# A nanobody against a Rieske domain

This site on a Rieske domain-containing protein from Chloroflexota mixes exposed hydrophobic side chains with histidines, carboxylates and open backbone. A binder has to cover the greasy parts without leaving the polar groups stripped of water and short of partners.

The target sequence: MKNPTNEFELISFEELKRRKVATFEFRSPSFGLHDIAVFWDGTNVYALENACPHLFGALSDGIVRSGEVSCPLHGAMFDLATGKCTDSYTIDTTSYGIEVREGMVWVSAPEESRA

The starting nanobody (VHH): EVQLVESGGGLVQPGRSLTLSCAASGFTYEIISMGWYRQAPGKQRELVAAILGEETYYADSVKGRFTISRDNAKNSIYLQMNSLRPEDTALYYCARGLRISPHRSRIVWGQGTQVTVSS

Predicted complex (target, then binder):
């Protein structure tokens, strides 16, 4: 059986390109509510947990530059593709799998280890 | 699994005080930042206050009136709300940032406790 509850349709690609950044909430069976920021940088789409691990600053309000986003509260830098905190200011955050299919942006919730 | 349970909400008159409490149960993940969000009808959820170690953050609308604190022995955080105003009326959510793995974190919310300040 595929994992159909792990993928979520968010927004049209054309609308995301107009906004450049948008936020979405969705629920997965394993982790409940997800609140993500989705970014279009002119070339690629990316998705990260919206709340920075350091004091919950919204990454959707951050500045995107050179494949990274800075948290607006204290400037922690995160790699958009991986969620890694590149300046070691705080711990890494969660990146989400994201892709464009048939003109729509789709996100995959991170899978947990289920034996 | 971490569960967050808020308490302390209620109906109060403007100018009064309330203390919200949030207890966590479940012991599967390291807790990082903790905080309070609120959502009024028709409005987006907003961060009210957060704490990480000794560092705190407050939204401008609540600075000087609200204080976040923690009690690590009880695995709890609190929000002292003084000088309440009608615009503080909202569903208040406890939130915790969790380290899921060395390279992942997640935020978890409770179900919320209602605060209503009658005008």
């Amino acid at each position: 059986m595929k994992n159909p509850t792990n993928e979520f349709e968010l927004i049209s690609f054309e609308e995301l390109k107009r906004r450049k950044v948008a936020t979405f909430e969705f629920r997965s069976p394993s982790f409940g509510l997800h609140d993500i920021a989705v970014f279009w940088d002119g070339t690629n789409v990316y998705a990260l947990e919206n709340a920075c691990p350091h004091l919950f600053g919204a990454l959707s309000d951050g500045i995107v530059r050179s494949g990274e986003v800075s948290c607006p509260l204290h400037g922690a830098m995160f790699d958009l593709a991986t969620g890694k905190c590149t300046d070691s200011y705080t711990i890494d955050t969660t990146s989400y799998g994201i892709e464009v299919r048939e003109g729509m942006v789709w996100v995959s919730a991170p899978e947990e280890s289920r034996a | 699994e971490v569960q967050l349970v808020e308490s302390g909400g209620g109906l109060v008159q403007p100018g009064r005080s309330l203390t919200l409490s949030c207890a966590a149960s479940g012991f599967t993940y390291e807790i990082i930042s903790m905080g309070w969000y609120r959502q009024a009808p028709g409005k987006q959820r907003e961060l009210v206050a957060a704490i990480l170690g000794e560092e705190t953050y407050y939204a401008d609308s609540v600075k000087g009136r609200f204080t976040i604190s923690r009690d690590n022995a009880k695995n709890s955080i609190y929000l002292q709300m003084n000088s309440l105003r009608p615009e503080d009326t909202a569903l208040y959510y406890c939130a915790r940032g969790l380290r899921i793995s060395p390279h992942r974190s997640r935020i978890v919310w409770g179900q919320g406790t209602q605060v209503t300040v009658s005008s």

All structures and outcomes here come from computation, not from measurement. Residues are numbered sequentially along each chain, not by an antibody scheme.

## CDR3 and the neighbourhood of target Leu55

We begin with I107V in CDR3, where the isoleucine rests against target Phe56 and its backbone hydrogen-bonds to target Glu49. The variant is predicted to engage the target more strongly than the starting design, and becomes the running best. Valine keeps the backbone bond and leans on Glu49, while binder Ala95 now meets Phe56. Losing a carbon may let the loop settle more comfortably.

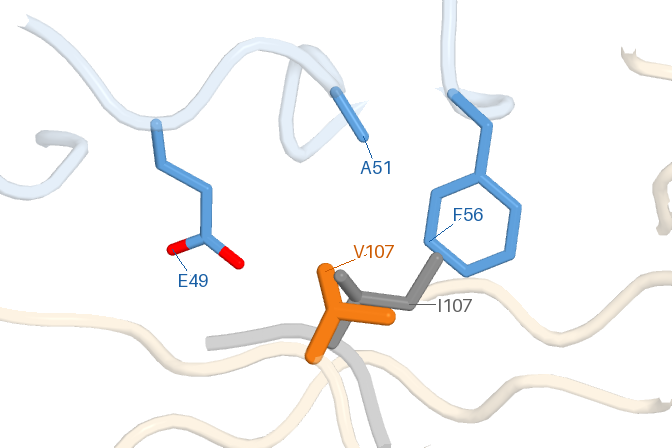
I107V beside target Glu49, Ala51 and Phe56, with the old side chain gray, the new one orange and target residues blue. Only one of the repeated predictions is pictured each time, with dashes for its possible hydrogen bonds; some don't hold up in repeat predictions, and the text doesn't count them.

P102N replaces a CDR3 proline that has no persistent contact with the target. It makes for an essentially unchanged binder in the prediction, so proline stays. The asparagine only grazes target Asp92, probably too lightly to matter.

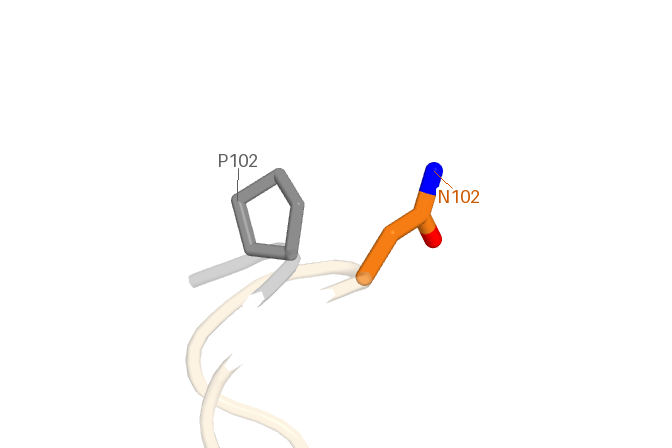
P102N, with no target residue near enough to be drawn.

I51F enlarges a CDR2 residue that just brushes target Leu55. The model says this weakens the interface. The ring is equally peripheral, and although binder Val107 gains target Phe56, binder Ser33 loses its hydrogen bond to the Leu55 backbone. I suspect the bulk nudges neighbouring residues out of position.

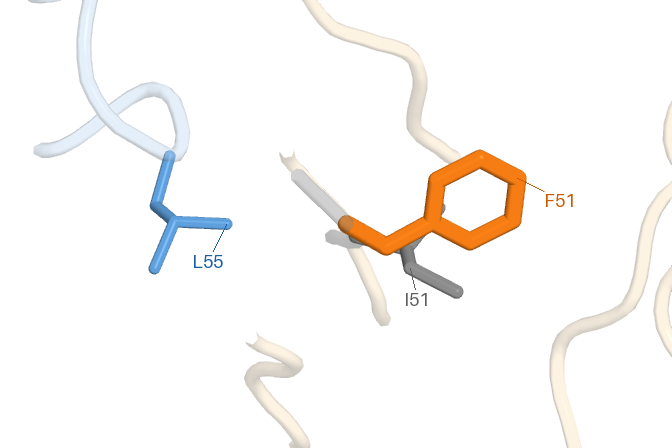
I51F near target Leu55.

A50I branches out the adjacent CDR2 methyl group, which sits directly against target Leu55. As I read the prediction, this is a large loss for binding. No reliable pose emerges, so I can only infer that the space over Leu55 is too tight for isoleucine.

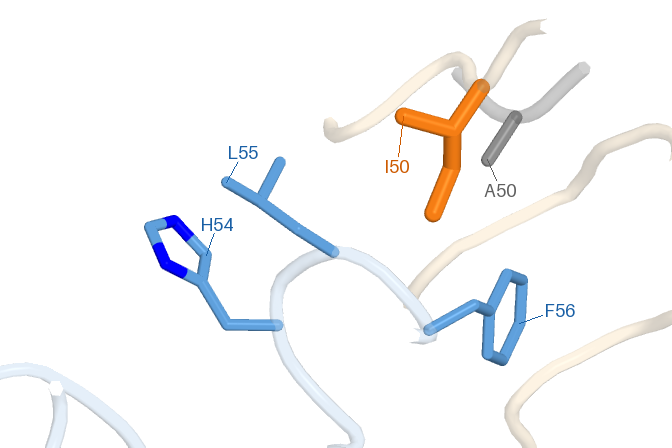
A50I with target His54, Leu55 and Phe56.

## Polar contacts at target Glu49 and the His54 loop

V107S puts a hydroxyl where the binder's valine lies against target Glu49 and bonds to it through the backbone. This variant is computed to engage the target less strongly than the running best. The hydrogen bond survives but the packing goes, which suggests that some nonpolar bulk is needed here.

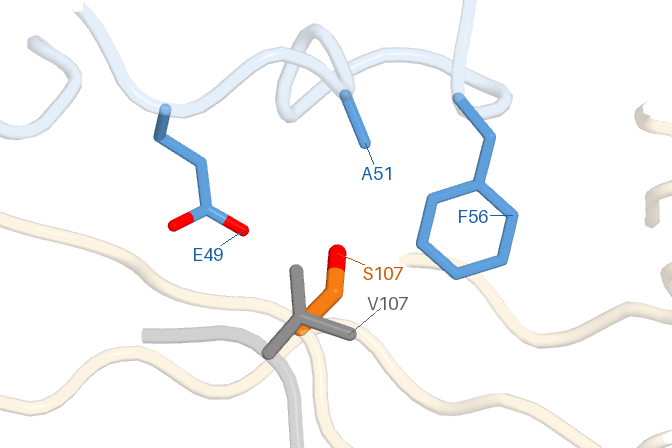
V107S with target Glu49, Ala51 and Phe56.

S105R lengthens a CDR3 serine that touches target Ile91 and makes a backbone hydrogen bond to target Thr94. It makes for a worse predicted binder. Arginine keeps those contacts and adds, on the target, a salt bridge to Glu49, a bond to the Ala51 backbone and contact with Pro53. However, binder Ser33 loses its bond to the target's Leu55 backbone. That loss, plus the cost of confining a long charged chain, may outweigh the additions.

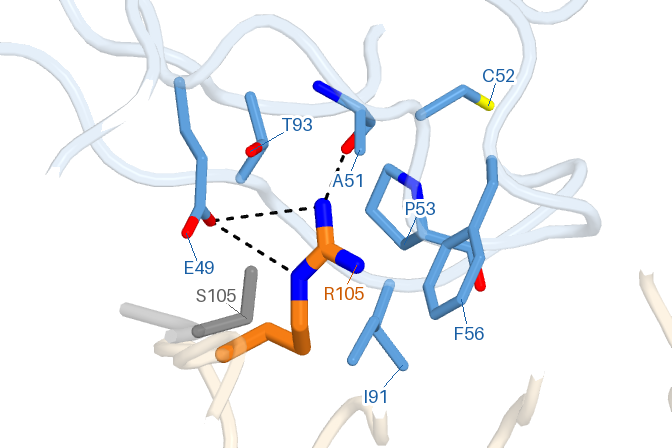
S105R among target Glu49, Ala51, Pro53 and Ile91.

E55Q neutralizes a CDR2 glutamate that hydrogen-bonds to target His54 and lies along target Leu55. The model says the interface weakens. Glutamine retains the bond but leaves the leucine, and an amide may be a poorer partner for this histidine than a carboxylate.

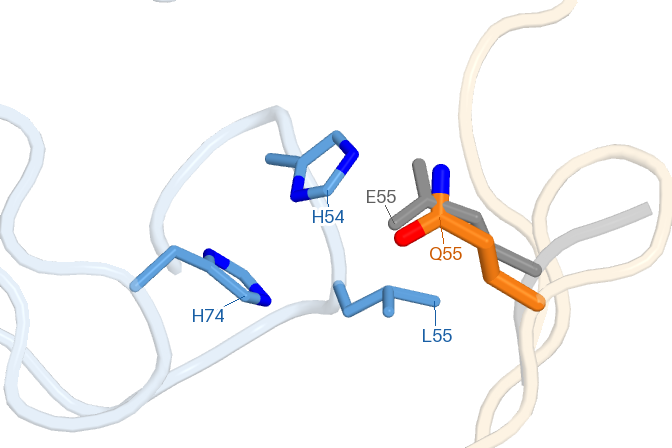
E55Q with target His54, Leu55 and His74.

S33A removes the hydroxyl of a CDR1 serine that bonds to the target backbone at Pro53 and Leu55 and touches target Phe56. The way I see it, this is a non-event for predicted binding, and serine stays. Alanine keeps only the Phe56 contact, so perhaps those bonds do little more than repay the cost of displacing water.

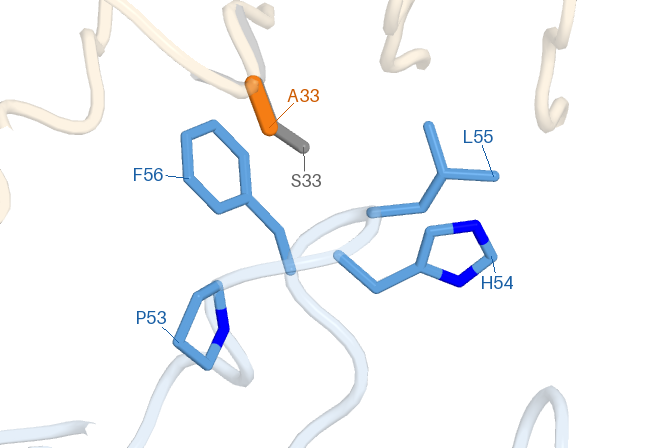
S33A beside target Pro53, His54, Leu55 and Phe56.

## The CDRs around target Pro53 and Leu55

A50F and S105Q come together, replacing the alanine against target Leu55 and the serine beside target Ile91 and Thr94. The variant is predicted to engage the target far less strongly than the running best, and it has no trustworthy pose. Crowding at binder position 50 would agree with A50I, but the glutamine's share cannot be separated.

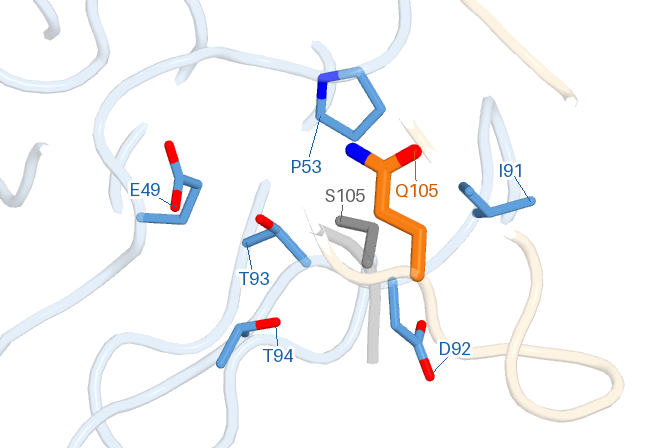
S105Q with target Glu49, Pro53, Ile91 and Thr94.

The next design pairs L52E with R106K. The CDR2 leucine covers target His54 and Leu55, while the CDR3 arginine only skims target Phe31 and Glu49. The pair makes for a better binder in the model and joins I107V in the running best. Binder Glu52 hydrogen-bonds to His54 while still touching Leu55. Binder Lys106 lies against target Phe31 and Thr94 and forms a salt bridge with Glu49, and binder Val107 picks up target Phe56. Either new polar pairing could account for the gain.

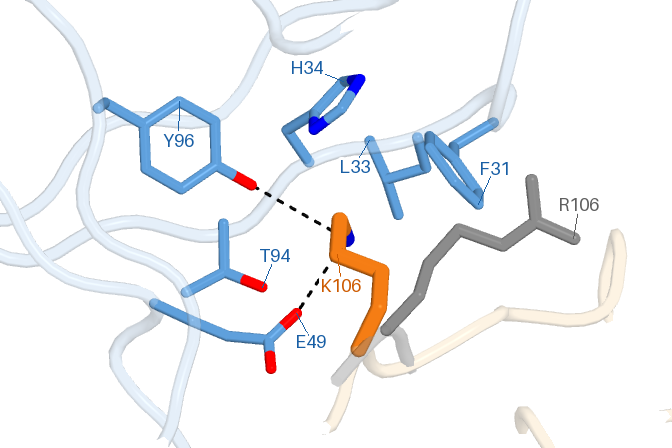
R106K among target Phe31, His34, Glu49 and Thr94.

S33L with R104K alters the serine bonded to the target's Pro53 and Leu55 backbone, and a CDR3 arginine resting on target Thr94. The model says the pair weakens the interface. Leucine touches target Pro53, Leu55 and Phe56 without hydrogen bonds, lysine only grazes target Ile91 through Thr94, and binder Glu52 loses its bond to target His54. Since alanine managed without the serine's bonds, I suspect leucine's size or the missing arginine.

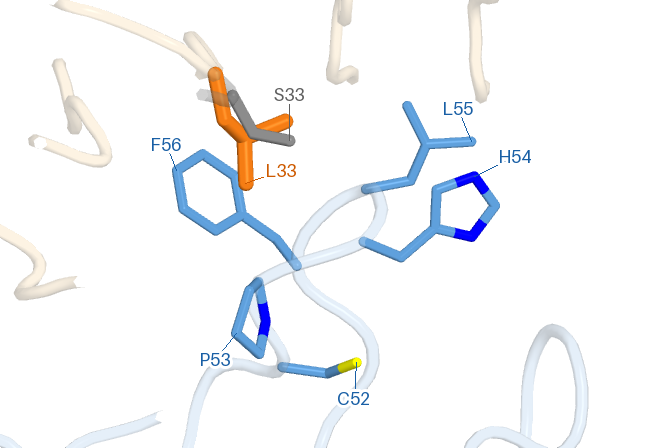
S33L against target Pro53, His54, Leu55 and Phe56.

I32L moves the branch point of a CDR1 side chain that touches target Pro53 and Ile91. I read the computed result as neutral for binding, and isoleucine stays. Leucine holds only Ile91, and the bond from binder Glu52 to target His54 drops out, so neither lost contact appears decisive.

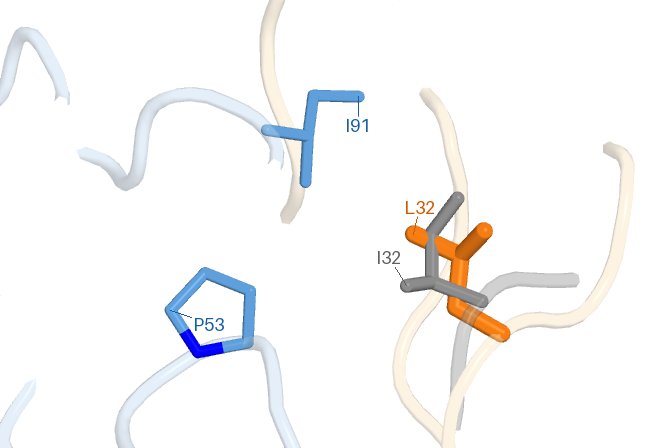
I32L with target Pro53 and Ile91.

## The surface from target Phe56 to Thr94

V107I restores the original residue where valine now contacts target Glu49 and Phe56. The variant is expected to engage the target less strongly than the running best. Isoleucine has the same partners and backbone bond, so the contacts offer no explanation, but the preference for valine holds in this background too.

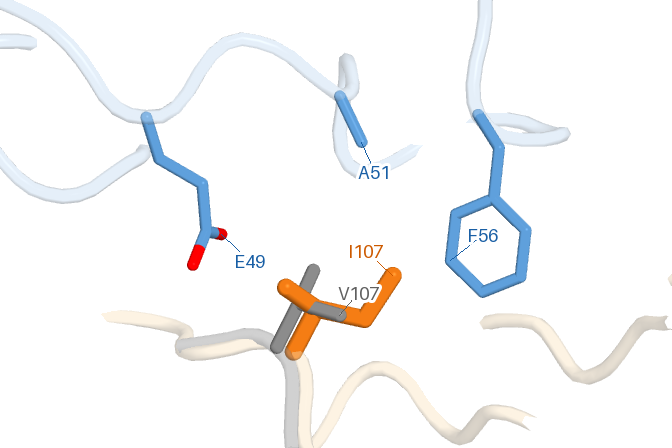
V107I with target Glu49, Ala51 and Phe56.

S33R and S105N replace a pair of binder serines. Ser33 bonds to the target backbone at Pro53 and Leu55, while Ser105 now touches target Pro53 and Ile91 and hydrogen-bonds to target Asp92 and Thr94. To my eye, this is a large loss for predicted binding. Arginine gives up the Leu55 bond, and asparagine loses Pro53 and the side-chain bond to Asp92. Binder Tyr37 gains a bond to the target's Phe56 backbone, but binder Glu52 leaves target His54 and Leu55, and binder Arg99 leaves Ile91. Such scattered losses suggest a shifted interface, which either mutation might cause.

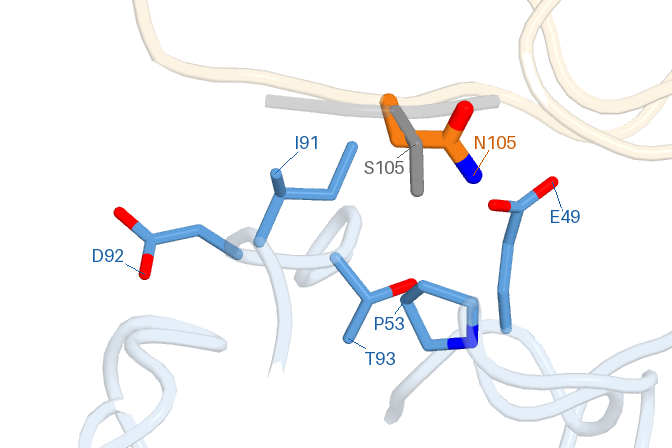
S105N near target Pro53, Ile91 and Asp92.

R104H changes only the arginine lying on target Thr94. The model says this weakens the interface. Histidine contacts target Asp92 instead, and binder Ser105, Lys106 and Trp109 lose touch with target Pro53, Phe31 and Asp35, respectively. The arginine may help position the rest of CDR3.

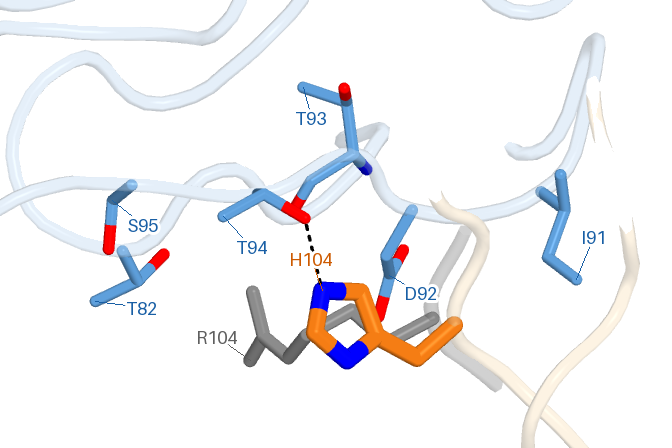
R104H near target Asp92, Thr93 and Thr94.

E52Y with K106N replaces the glutamate bonded to target His54 and the lysine that spans target Phe31, Thr94 and Glu49. I take the prediction as a loss for binding. Tyrosine covers target His54 and Leu55 without a hydrogen bond, and asparagine hardly reaches the target, forfeiting the salt bridge. Binder Ser33 and Glu55 also lose interactions with Leu55, as does binder Val107 with target Phe56. Either substitution could be responsible.

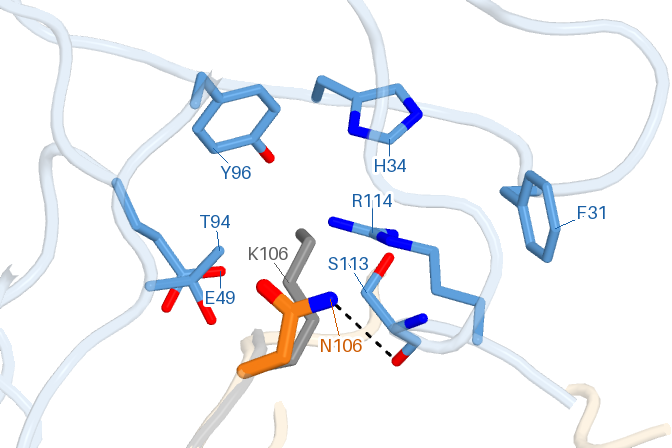
K106N with target Phe31, Glu49, Thr94 and Tyr96.

## CDR3 between target Glu49 and Asp92

K106Q and V107H change the lysine paired with target Glu49 and the valine lying on target Glu49 and Phe56. The variant is predicted to engage the target far less strongly than the running best. Glutamine keeps target Phe31 and hydrogen-bonds to target His34, Glu49 and Tyr96. Histidine touches target Glu49, Ala51 and Phe56, but the backbone bond to Glu49 is gone. An oversized ring may displace the main chain, although the lost charge could also matter.

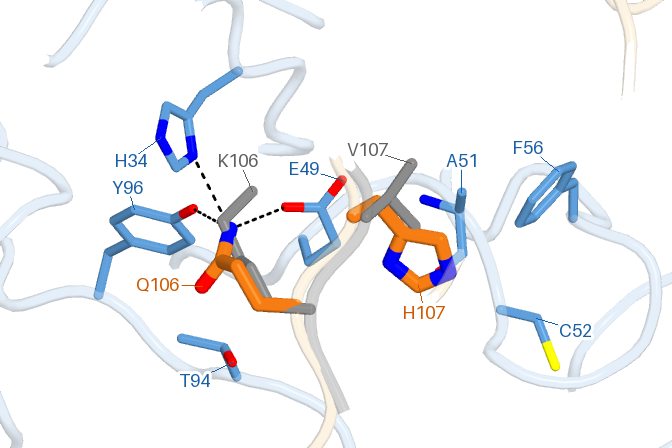
K106Q and V107H among target His34, Glu49, Phe56 and Tyr96.

S105H puts a ring in place of the serine that contacts target Pro53, Ile91, Asp92 and Thr94. It makes for a better predicted binder and is carried forward. Histidine gives up the Asp92 bonds, keeps the other partners, hydrogen-bonds to target Glu49 and reaches target Thr93. Binder His103 now bonds to Asp92, and binder Tyr57 meets target Leu55. Binder Lys106 trades its salt bridge for a bond to the target's Leu33 backbone, while binder Arg104 eases off Thr94. A compact ring may satisfy Glu49 at less cost than the long arginine did in the earlier background.

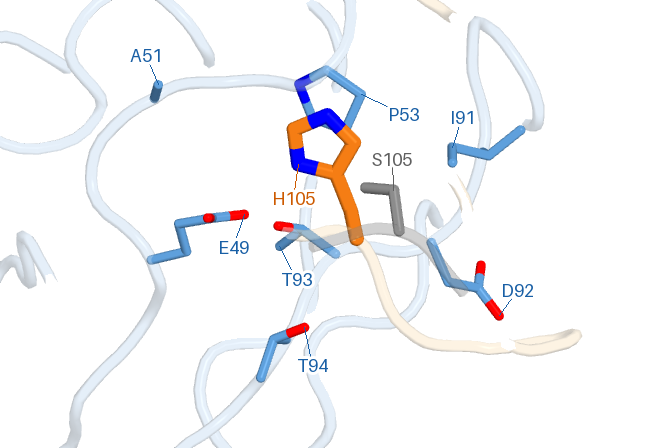
S105H among target Glu49, Pro53, Ile91 and Thr93.

A95Y with R104V enlarges the CDR3 alanine against target Phe56 and shortens an arginine now only loosely near target Phe31, Asp92, Thr94, Pro110 and Glu111. The model says the pair greatly weakens the interface, and gives no dependable pose. Tyrosine may collide with Phe56, but replacing binder Arg104 was also costly with histidine, so I cannot assign the blame.

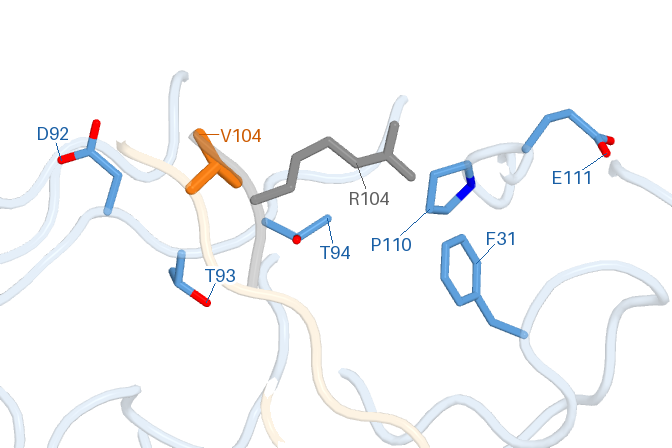
R104V with target Phe31, Asp92, Thr94 and Glu111.

## The whole interface

The best design carries L52E, S105H, R106K and I107V. Its modelled pose is confident, and its predicted binding is far better than that of the starting nanobody.

Its sequence: EVQLVESGGGLVQPGRSLTLSCAASGFTYEIISMGWYRQAPGKQRELVAAIEGEETYYADSVKGRFTISRDNAKNSIYLQMNSLRPEDTALYYCARGLRISPHRHKVVWGQGTQVTVSS

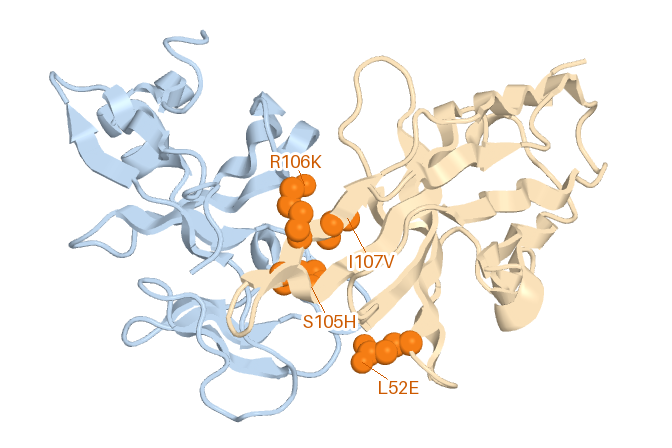
The whole final complex, with the target pale blue, the binder pale orange and side chains that differ from the start as orange spheres.

The predictions favor a close, mostly nonpolar fit around target Leu55 and Phe56, supplied by binder Tyr37, Leu47, Ala50, Tyr57, Ala95 and Val107. Binder position 50 should stay small, as probably should 95. Position 107 prefers valine to isoleucine or serine, with its backbone bonded to target Glu49. Position 33 accepts serine or alanine, 32 accepts isoleucine or leucine, and 102 tolerates asparagine.

Around that core, they favor polar groups of suitable reach. On the binder, that means Glu55 facing target His54, His105 joining target Glu49 to the Pro53 and Ile91 surface, and Arg104 retained. Binder Glu52, over target His54 and Leu55, and Lys106, along target Phe31, are supported as a pair.

They disfavor extra bulk at binder positions 50 and 51, arginine at 105, and the combinations that put large residues at 33, 95 or 107. On this target, a side chain that adds contacts can still lower predicted binding, so it should be judged by what happens to its neighbours as well.